The DUF2007 domain-containing protein from Bacteroidota poses a problem of mixed chemistry. Its site joins a β-strand, whose backbone offers hydrogen bonds, to a helix bearing small nonpolar side chains, with charged groups scattered around both. A binder has to cover the nonpolar surface while accommodating the polar groups that border it.

Target sequence: MEDWVIVYTDAYPWNVHMAQSLLESNGIKTLVQDELTSQVIAFSMATGGVKLLVCPRDAERAAKILAEGGY

Starting antibody Fv: VH: QVQLVQSGAEVKKPGSSVKVSCKASGGSFSRNAFGWVRQAPGQGLEWVGSVIPFNNFLNYARKFQGRVTITADKSSNIAYMELTSLRFEDTAVYYCARGLDTGKPKVVILYQAAMDVWGQGTTVTVSS VL: QSALTQPPSASGSPGQSVTISCTGTYNDDVYFFGFSWYQQHAGKVPKLMIFEDSKRPSGVPDRFSGSKSGNTASLTVSGLQAEDEADYYCSSYDVRKQSLVFGGGTKLTVL

Co-folded model of the target and the binder:
């Protein structure tokens, strides 16, 4: 199984879910990681935030979509 | 003018640790990635890892996972790299380098690209 | 082990052009993005010459040019001068390893 890559991070889960929705509306499969620790903001900030992952082959396109989408 | 000034040379024994500092002046410290690259005598460049101070996003080369800790202090504009369990093979010049500001620090994959400003290097010698 | 392969050496005469290649280990070009080139004179720190495949930072002469085709990046140095004698490293973000990687370096000699 190919390892998924982190393209986006935010301290707040709702921002990651919004970014996820944008990518998925463009046909990119995603995964959200570390959401449980984010329920305590101090843990989220200490662990590098809530993470949005994509398959490696989608990484460049995802980065472009997020950047152009104001993220 | 952006400048990166690193701490001085270190001579260390095997099994010990070293912590190298990199003070940034000029520019926006928080919004740039800061990478660590080493070069053993007569050898090429080897990436160690990076931090984005804005969100404390860390990325370590797998070779160093478990032995390296990279941190950033936004209040002082200093990045640090600490390498533990030193071996003779860790003898190298350790550079800090600044990545380009893409304006999108949360899109962390964009910050893994070019490094435009390099510190002067810190020689770490591991010797018994 | 480097995921980017460079020839160990290259040479040319003053005034000629030399191209240094940098080939990624994956055939699919989606796994490497943002190729960069660094120049390093002996005993000096690396200097960024090319970023984002073909862009030059301010102060880098336009006789240094970069290009990319598939998983292979190229640095072309035209109008070779003695001062161009140095080690040249390519780098890129290896998406599969989630790591910045460097090529092994190419020693450019000006004959």
């Amino acid at each position: 199984m190919e390892d998924w890559v982190i393209v986006y991070t935010d301290a707040y889960p709702w921002n990651v879910h919004m970014a996820q929705s944008l990518l998925e509306s463009n046909g990119i499969k995603t995964l959200v990681q570390d959401e449980l620790t984010s329920q305590v903001i101090a843990f989220s900030m200490a662990t590098g935030g809530v993470k949005l992952l994509v398959c490696p082959r989608d990484a460049e396109r995802a980065a472009k979509i997020l950047a152009e989408g104001g993220y | 003018q952006v400048q990166l000034v690193q701490s001085g040379a270190e001579v260390k024994k095997p099994g010990s640790s070293v912590k190298v500092s990199c003070k940034a002046s000029g520019g926006s410290f928080s919004r740039n990635a800061f990478g660590w690259v080493r070069q053993a005598p007569g050898q090429g460049l080897e990436w160690v890892g990076s931090v984005i101070p804005f969100n404390n996003f860390l990325n370590y080369a797998r070779k160093f996972q478990g032995r390296v800790t990279i941190t950033a202090d936004k209040s002082s504009n200093i990045a640090y790299m600490e390498l533990t369990s030193l071996r003779f093979e860790d003898t190298a010049v350790y550079y800090c380098a600044r990545g380009l500001d893409t304006g999108k620090p949360k899109v962390v994959i964009l910050y893994q690209a070019a490094m435009d400003v390099w510190g002067q290097g810190t020689t770490v010698t591991v010797s018994s | 082990q480097s995921a980017l392969t460079q020839p160990p050496s290259a040479s040319g005469s003053p005034g000629q052009s030399v191209t240094i290649s940098c080939t990624g280990t994956y055939n699919d070009d989606v796994y490497f993005f943002g190729f960069s080139w660094y120049q390093q004179h002996a005993g000096k720190v690396p200097k960024l010459m090319i970023f984002e495949d073909s862009k030059r930072p301010s102060g880098v002469p336009d006789r240094f040019s970069g290009s990319k085709s598939g998983n292979t990046a190229s640095l072309t140095v035209s109008g070779l001068q003695a001062e161009d004698e140095a080690d040249y490293y390519c780098s890129s973000y290896d998406v599969r390893k989630q790591s910045l990687v460097f090529g092994g370096g190419t020693k450019l000699t000006v004959l």

Residues are numbered sequentially along each chain, not by an antibody convention. The prefixes H: and L: mark the binder's heavy and light chains, and residues without a prefix belong to the target. All structures and binding effects described here are computed, not measured.

In the starting model, CDR-H3 runs along the target's strand, pairing backbone to backbone with V7 and T9, and reaches across to the helix at A63 and A67. The light chain meets the beginning of that helix, around P56 and R57. Each step makes one swap in the parent sequence, the best design up to that point.

## Step 1: H:F57R

With the swap H:F57R, the binder is predicted to bind the target far less strongly. In the parent, this CDR-H2 phenylalanine rests against I6 on the target's strand. The arginine leaves I6 and only grazes T9. The whole pose shifts, and CDR-H3 loses the contacts of H:K104 with A67 and of H:V107 with L66 and Y71.

A flexible, charged side chain is probably a poor substitute for a flat ring against isoleucine, and the ring may help to seat the rest of the binder. The swap is discarded.

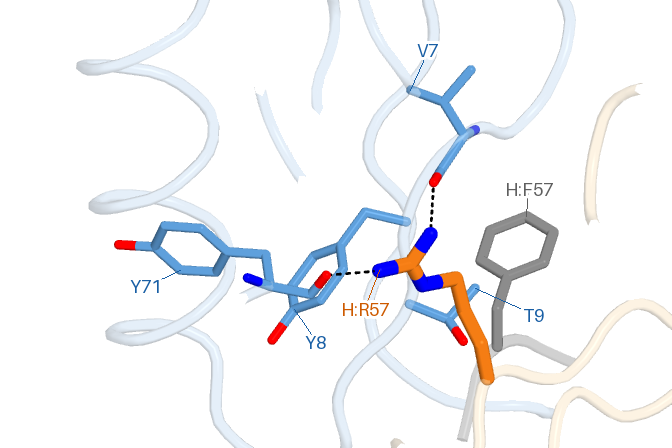
H:F57R near target V7, Y8, T9 and Y71, with the parent laid onto the new pose; the old side chain is gray, the new one orange and target residues blue. In every panel, a dashed line is a polar contact in that particular model; the text counts only contacts that most of the models share.

## Step 2: H:V107T

Given H:V107T, the model expects greatly diminished binding. The CDR-H3 valine nestles among A63, L66 and Y71, whereas threonine merely brushes V7 and A63. The binder moves, giving up the backbone hydrogen bond from H:K106 to T9 along with the contacts of H:K104 with A67 and H:V108 with I6.

Threonine has nearly the shape of valine, with a hydroxyl in place of one methyl. The likely fault is therefore polarity: a hydroxyl in this nonpolar niche would shed water without finding a replacement partner. Valine stays.

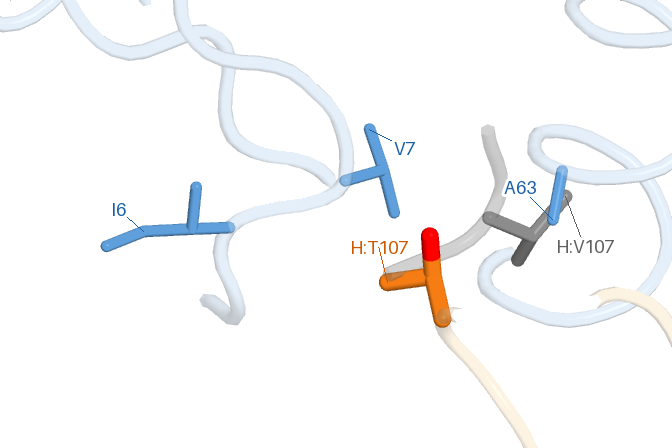
H:V107T with target I6, V7 and A63, the parent laid onto the new pose.

## Step 3: L:D28L

For predicted binding to the target, L:D28L is severely detrimental. The aspartate, in CDR-L1, forms a salt bridge with R57. With leucine in its place, the model cannot settle on a reliable arrangement of the complex, so no new contacts can be described.

Leucine is similar in size but can neither balance the arginine's charge nor accept its hydrogen bonds. The ion pair plausibly helps to locate the light chain, although an effect on the loop's own shape cannot be excluded. The parent sequence is unchanged.

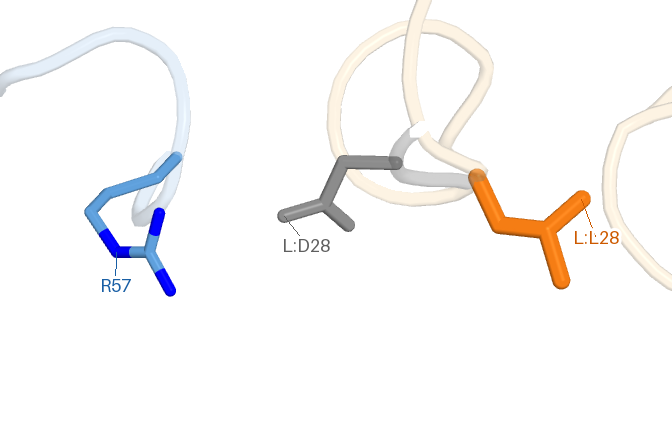
L:D28L beside target R57, with the variant laid onto the parent's pose.

## Step 4: H:K104E

In simulations of the complex, the H:K104E variant is predicted to bind less favorably than the parent sequence. This CDR-H3 lysine lies against A67, at the far end of the target's helix. Glutamate makes no lasting contact with the target.

The C-terminal end of a helix exposes carbonyl oxygens and carries a partial negative charge. A carboxylate, which has no hydrogen to donate, may well be repelled there. The swap is not kept.

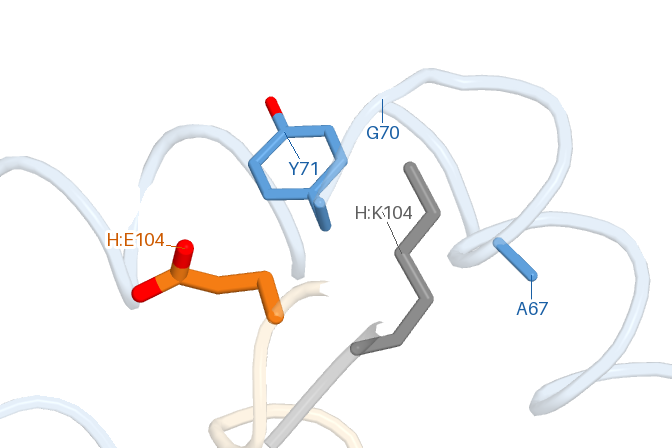
H:K104E near target A67, G70 and Y71.

## Step 5: H:A113R

If the binder is edited by H:A113R, it is predicted to bind the target more strongly. Neither alanine nor arginine at this CDR-H3 position holds a contact with the target, and the only change elsewhere is that H:L110 leaves A63.

The contacts do not explain the gain. Arginine might influence the conformation of the long loop, or be attracted from a distance to a target rich in acidic residues, but both ideas are conjecture. H:A113R enters the parent sequence.

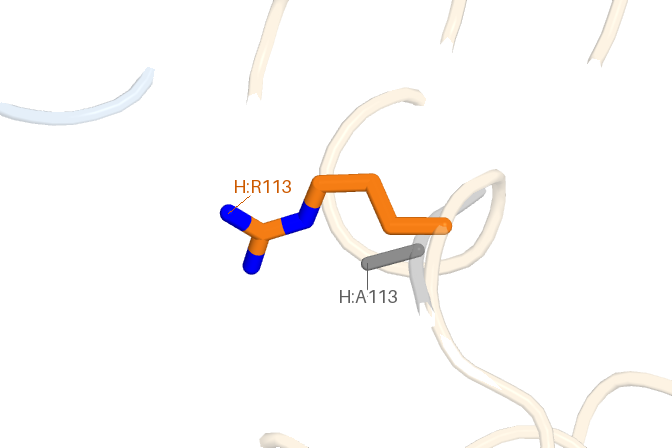
H:A113R, with no target residue close enough to be drawn.

## Step 6: H:K106R

Given H:K106R, the model expects essentially unaltered binding. Lysine at this CDR-H3 position lies along Y8 and D10, forms a salt bridge with D10 and pairs its backbone with that of T9. Arginine reproduces all of this, and H:V108 picks up a nonpolar contact with V7.

The two long, cationic side chains appear interchangeable here, with no evident benefit from the broader guanidinium group. The parent keeps its lysine.

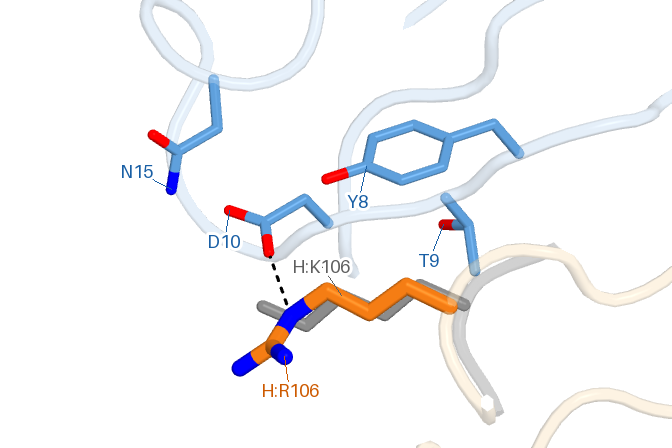
H:K106R beside target Y8, T9, D10 and N15.

## Step 7: H:Q112N

For binding to the target, H:Q112N is computed to be about neutral. Neither amide, in this stretch of CDR-H3, engages the target persistently. Nearby, H:L110 regains A63 while H:V108 loses touch with T9.

Shortening a side chain by one methylene probably matters little when it has no partner across the interface. Glutamine is retained.

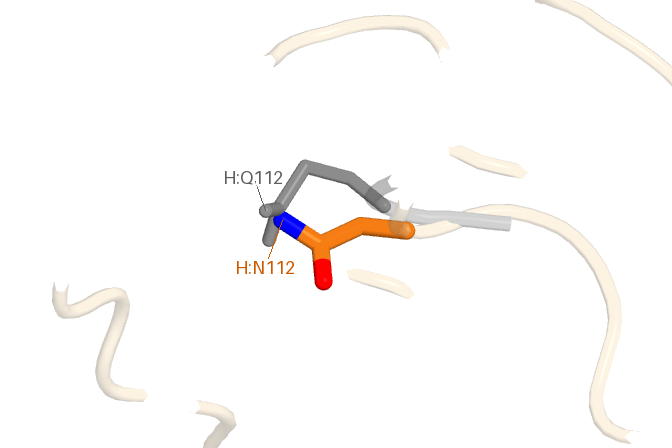
H:Q112N, with no target residue near enough to be shown.

## Step 8: L:Y31L

In simulations, the L:Y31L variant is predicted to bind about as favorably as the parent sequence. The CDR-L1 tyrosine covers P56 and R57, and leucine covers the same pair. L:D28 also comes to lie more closely against R57.

The proline ring and the aliphatic stem of the arginine seem content with a bulky nonpolar neighbor, whether or not it is aromatic. With no clear gain, tyrosine remains.

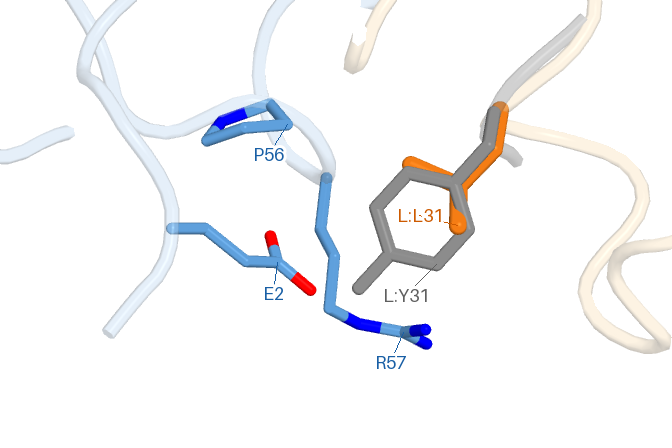
L:Y31L with target E2, P56 and R57.

## Step 9: L:Y93M

Edited by L:Y93M, the binder is expected to bind just about as strongly. This CDR-L3 tyrosine makes only glancing contact with V5, and methionine makes none that persists. In CDR-H3, H:V108 gains V7 and H:L110 gains A63, while H:V107 loses Y8, L66 and Y71.

Position L:93 appears peripheral. The gains and losses in CDR-H3 may offset one another, and they show that individual contacts can come and go with little change in the prediction. The swap is set aside.

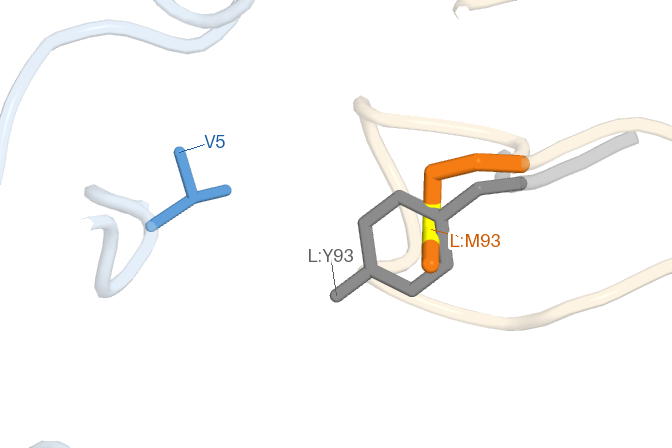
L:Y93M near target V5.

## Step 10: H:I109V

Given H:I109V, the model expects binding to stay much the same. The CDR-H3 isoleucine sits against V7, and the smaller valine still reaches it. H:V108 adds a contact with V7 and H:L110 one with A63, while H:V107 parts from Y8.

Both residues are nonpolar and β-branched, features that suit an extended chain lying beside a strand, so the extra carbon of isoleucine seems dispensable. The parent sequence stands.

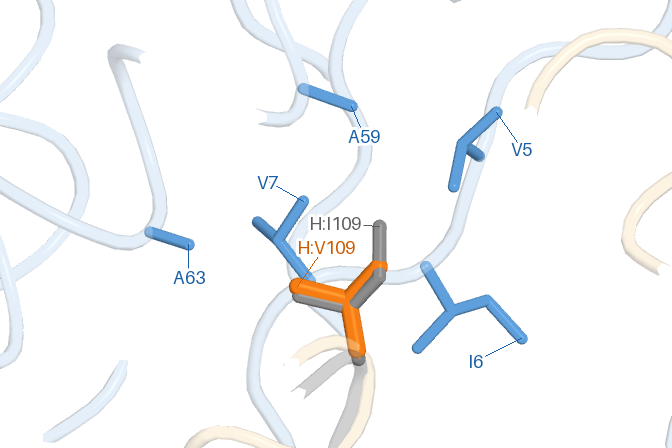
H:I109V among target V5, I6, V7, A59 and A63.

## Step 11: H:K106N

For predicted binding, H:K106N is beneficial. Asparagine gives up the lysine's contacts with D10, including the salt bridge. It preserves the contact with Y8 and the backbone pairing with T9, and its side chain adds a hydrogen bond to the T9 backbone.

An exposed salt bridge often yields little, because both charges are already well solvated and a long side chain must be immobilized to make it. A short amide that bonds to the strand edge may be the better bargain, which would also explain why arginine brings no gain. H:K106N joins H:A113R in the parent sequence.

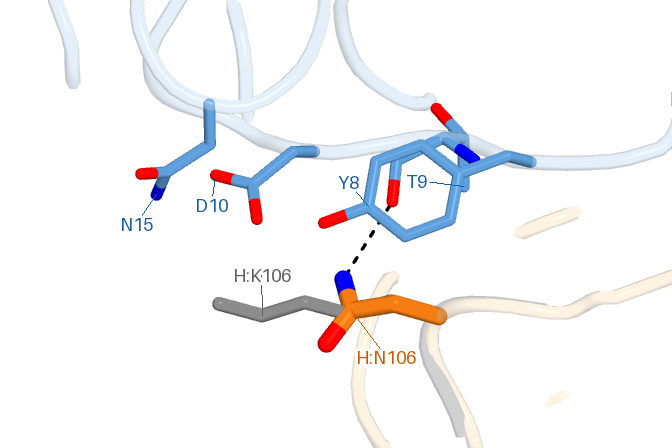
H:K106N beside target Y8, T9, D10 and N15.

## Step 12: L:Y31K

In the simulated complex, the L:Y31K variant is expected to bind less favorably than the parent sequence. In the current parent, tyrosine covers P56 and R57 and also hydrogen-bonds to R57. Lysine fails to stay in contact with the target. The salt bridge from L:D28 to R57 disappears too, as do the contacts of L:V30 with R57 and H:V108 with I6.

Since leucine is tolerated here, the loss of the ring or its hydroxyl is unlikely to be the main cause. More probably, a positive charge beside R57 repels it and disturbs the surrounding CDR-L1 contacts. The swap is dropped.

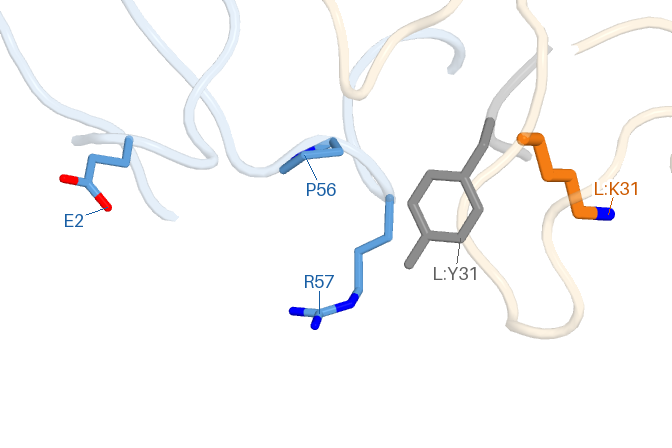
L:Y31K with target E2, P56 and R57.

## Step 13: H:K104H

If the binder is edited by H:K104H, it is predicted to bind more strongly. Lysine in this parent rests on A67 and hydrogen-bonds to its backbone. Histidine keeps the contact with A67 but bonds to the backbone of Y71 instead. H:L110 returns to A63, while H:V108 leaves I6 and H:N56 loses a hydrogen bond to the A46 backbone.

The imidazole offers a flat face and a hydrogen-bonding group on a less flexible frame than lysine. Taken with the glutamate result, this suggests that the end of the helix favors a side chain able to lie on A67 and donate to the nearby backbone. H:K104H is carried forward.

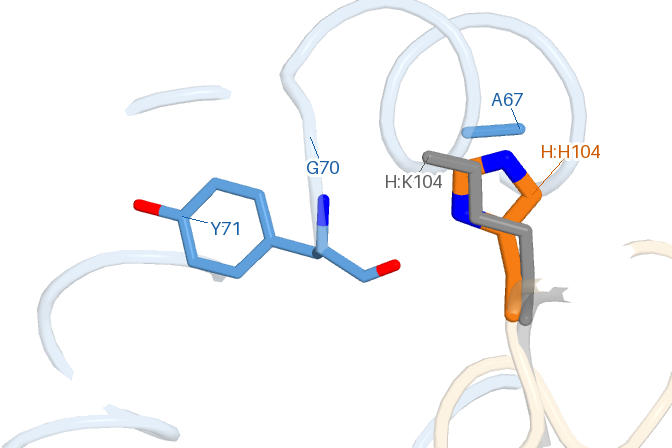
H:K104H near target A67, G70 and Y71.

## Step 14: L:Q98A

Given L:Q98A, the model expects binding that is practically unaltered. The CDR-L3 glutamine leans on V5, and alanine is too short to maintain that contact.

The contact seems to contribute little, perhaps because L:V95 also covers V5. Glutamine stays in the parent sequence.

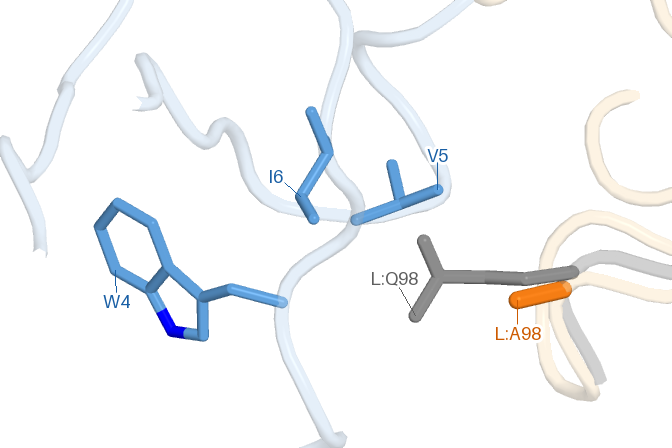
L:Q98A near target W4, V5 and I6.

## Step 15: H:F57Y

For binding to the target, H:F57Y is predicted to be roughly neutral. Tyrosine holds the phenylalanine's place against I6 and extends to T9.

In contrast to arginine, it preserves the aromatic ring, which supports the inference that covering I6 is what matters here. The added reach brings no clear advantage, and phenylalanine is retained.

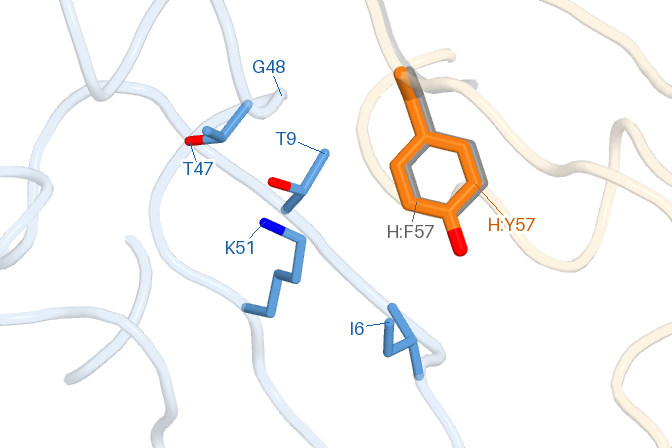
H:F57Y with target I6, T9, T47, G48 and K51.

## What the site asks of a binder

The best design overall is H:K104H/H:K106N/H:A113R. It is predicted to bind far better than the starting antibody, and its interface is modelled with confidence.

Final sequence: VH: QVQLVQSGAEVKKPGSSVKVSCKASGGSFSRNAFGWVRQAPGQGLEWVGSVIPFNNFLNYARKFQGRVTITADKSSNIAYMELTSLRFEDTAVYYCARGLDTGHPNVVILYQRAMDVWGQGTTVTVSS VL: QSALTQPPSASGSPGQSVTISCTGTYNDDVYFFGFSWYQQHAGKVPKLMIFEDSKRPSGVPDRFSGSKSGNTASLTVSGLQAEDEADYYCSSYDVRKQSLVFGGGTKLTVL

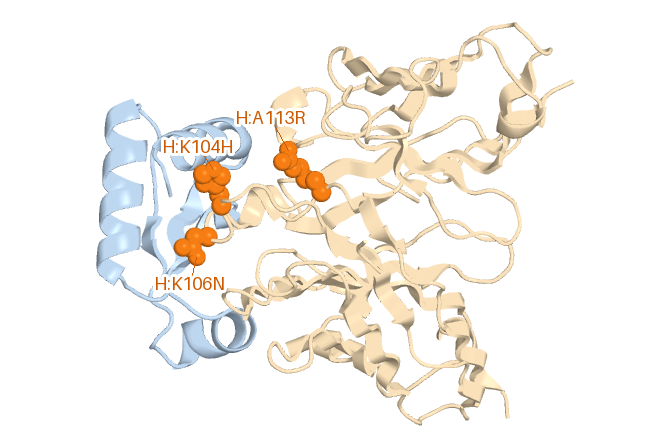
The final complex, with the target pale blue, the binder pale orange and the side chains that differ from the start shown as orange spheres.

The predictions favor a CDR-H3 that pairs with the target's strand through the backbones of H:106 and H:108 while presenting nonpolar side chains to V7 and the helix. H:107 wants valine against A63, L66 and Y71, and H:109 accepts either isoleucine or valine. At H:106, a short amide is preferred to a long cation reaching for D10. Histidine is the best residue tried at H:104, and arginine is favored at H:113 for reasons the contacts leave open.

On either side of this loop, the predictions call for an aromatic ring at H:57 over I6, an aspartate at L:28 opposite R57, and a bulky uncharged residue at L:31 over P56 and R57. Positions H:112, L:93 and L:98 tolerate the swaps tried. The changes to avoid are a hydroxyl at H:107, a positive charge at H:57 or L:31, a negative charge at H:104, and removal of the carboxylate at L:28.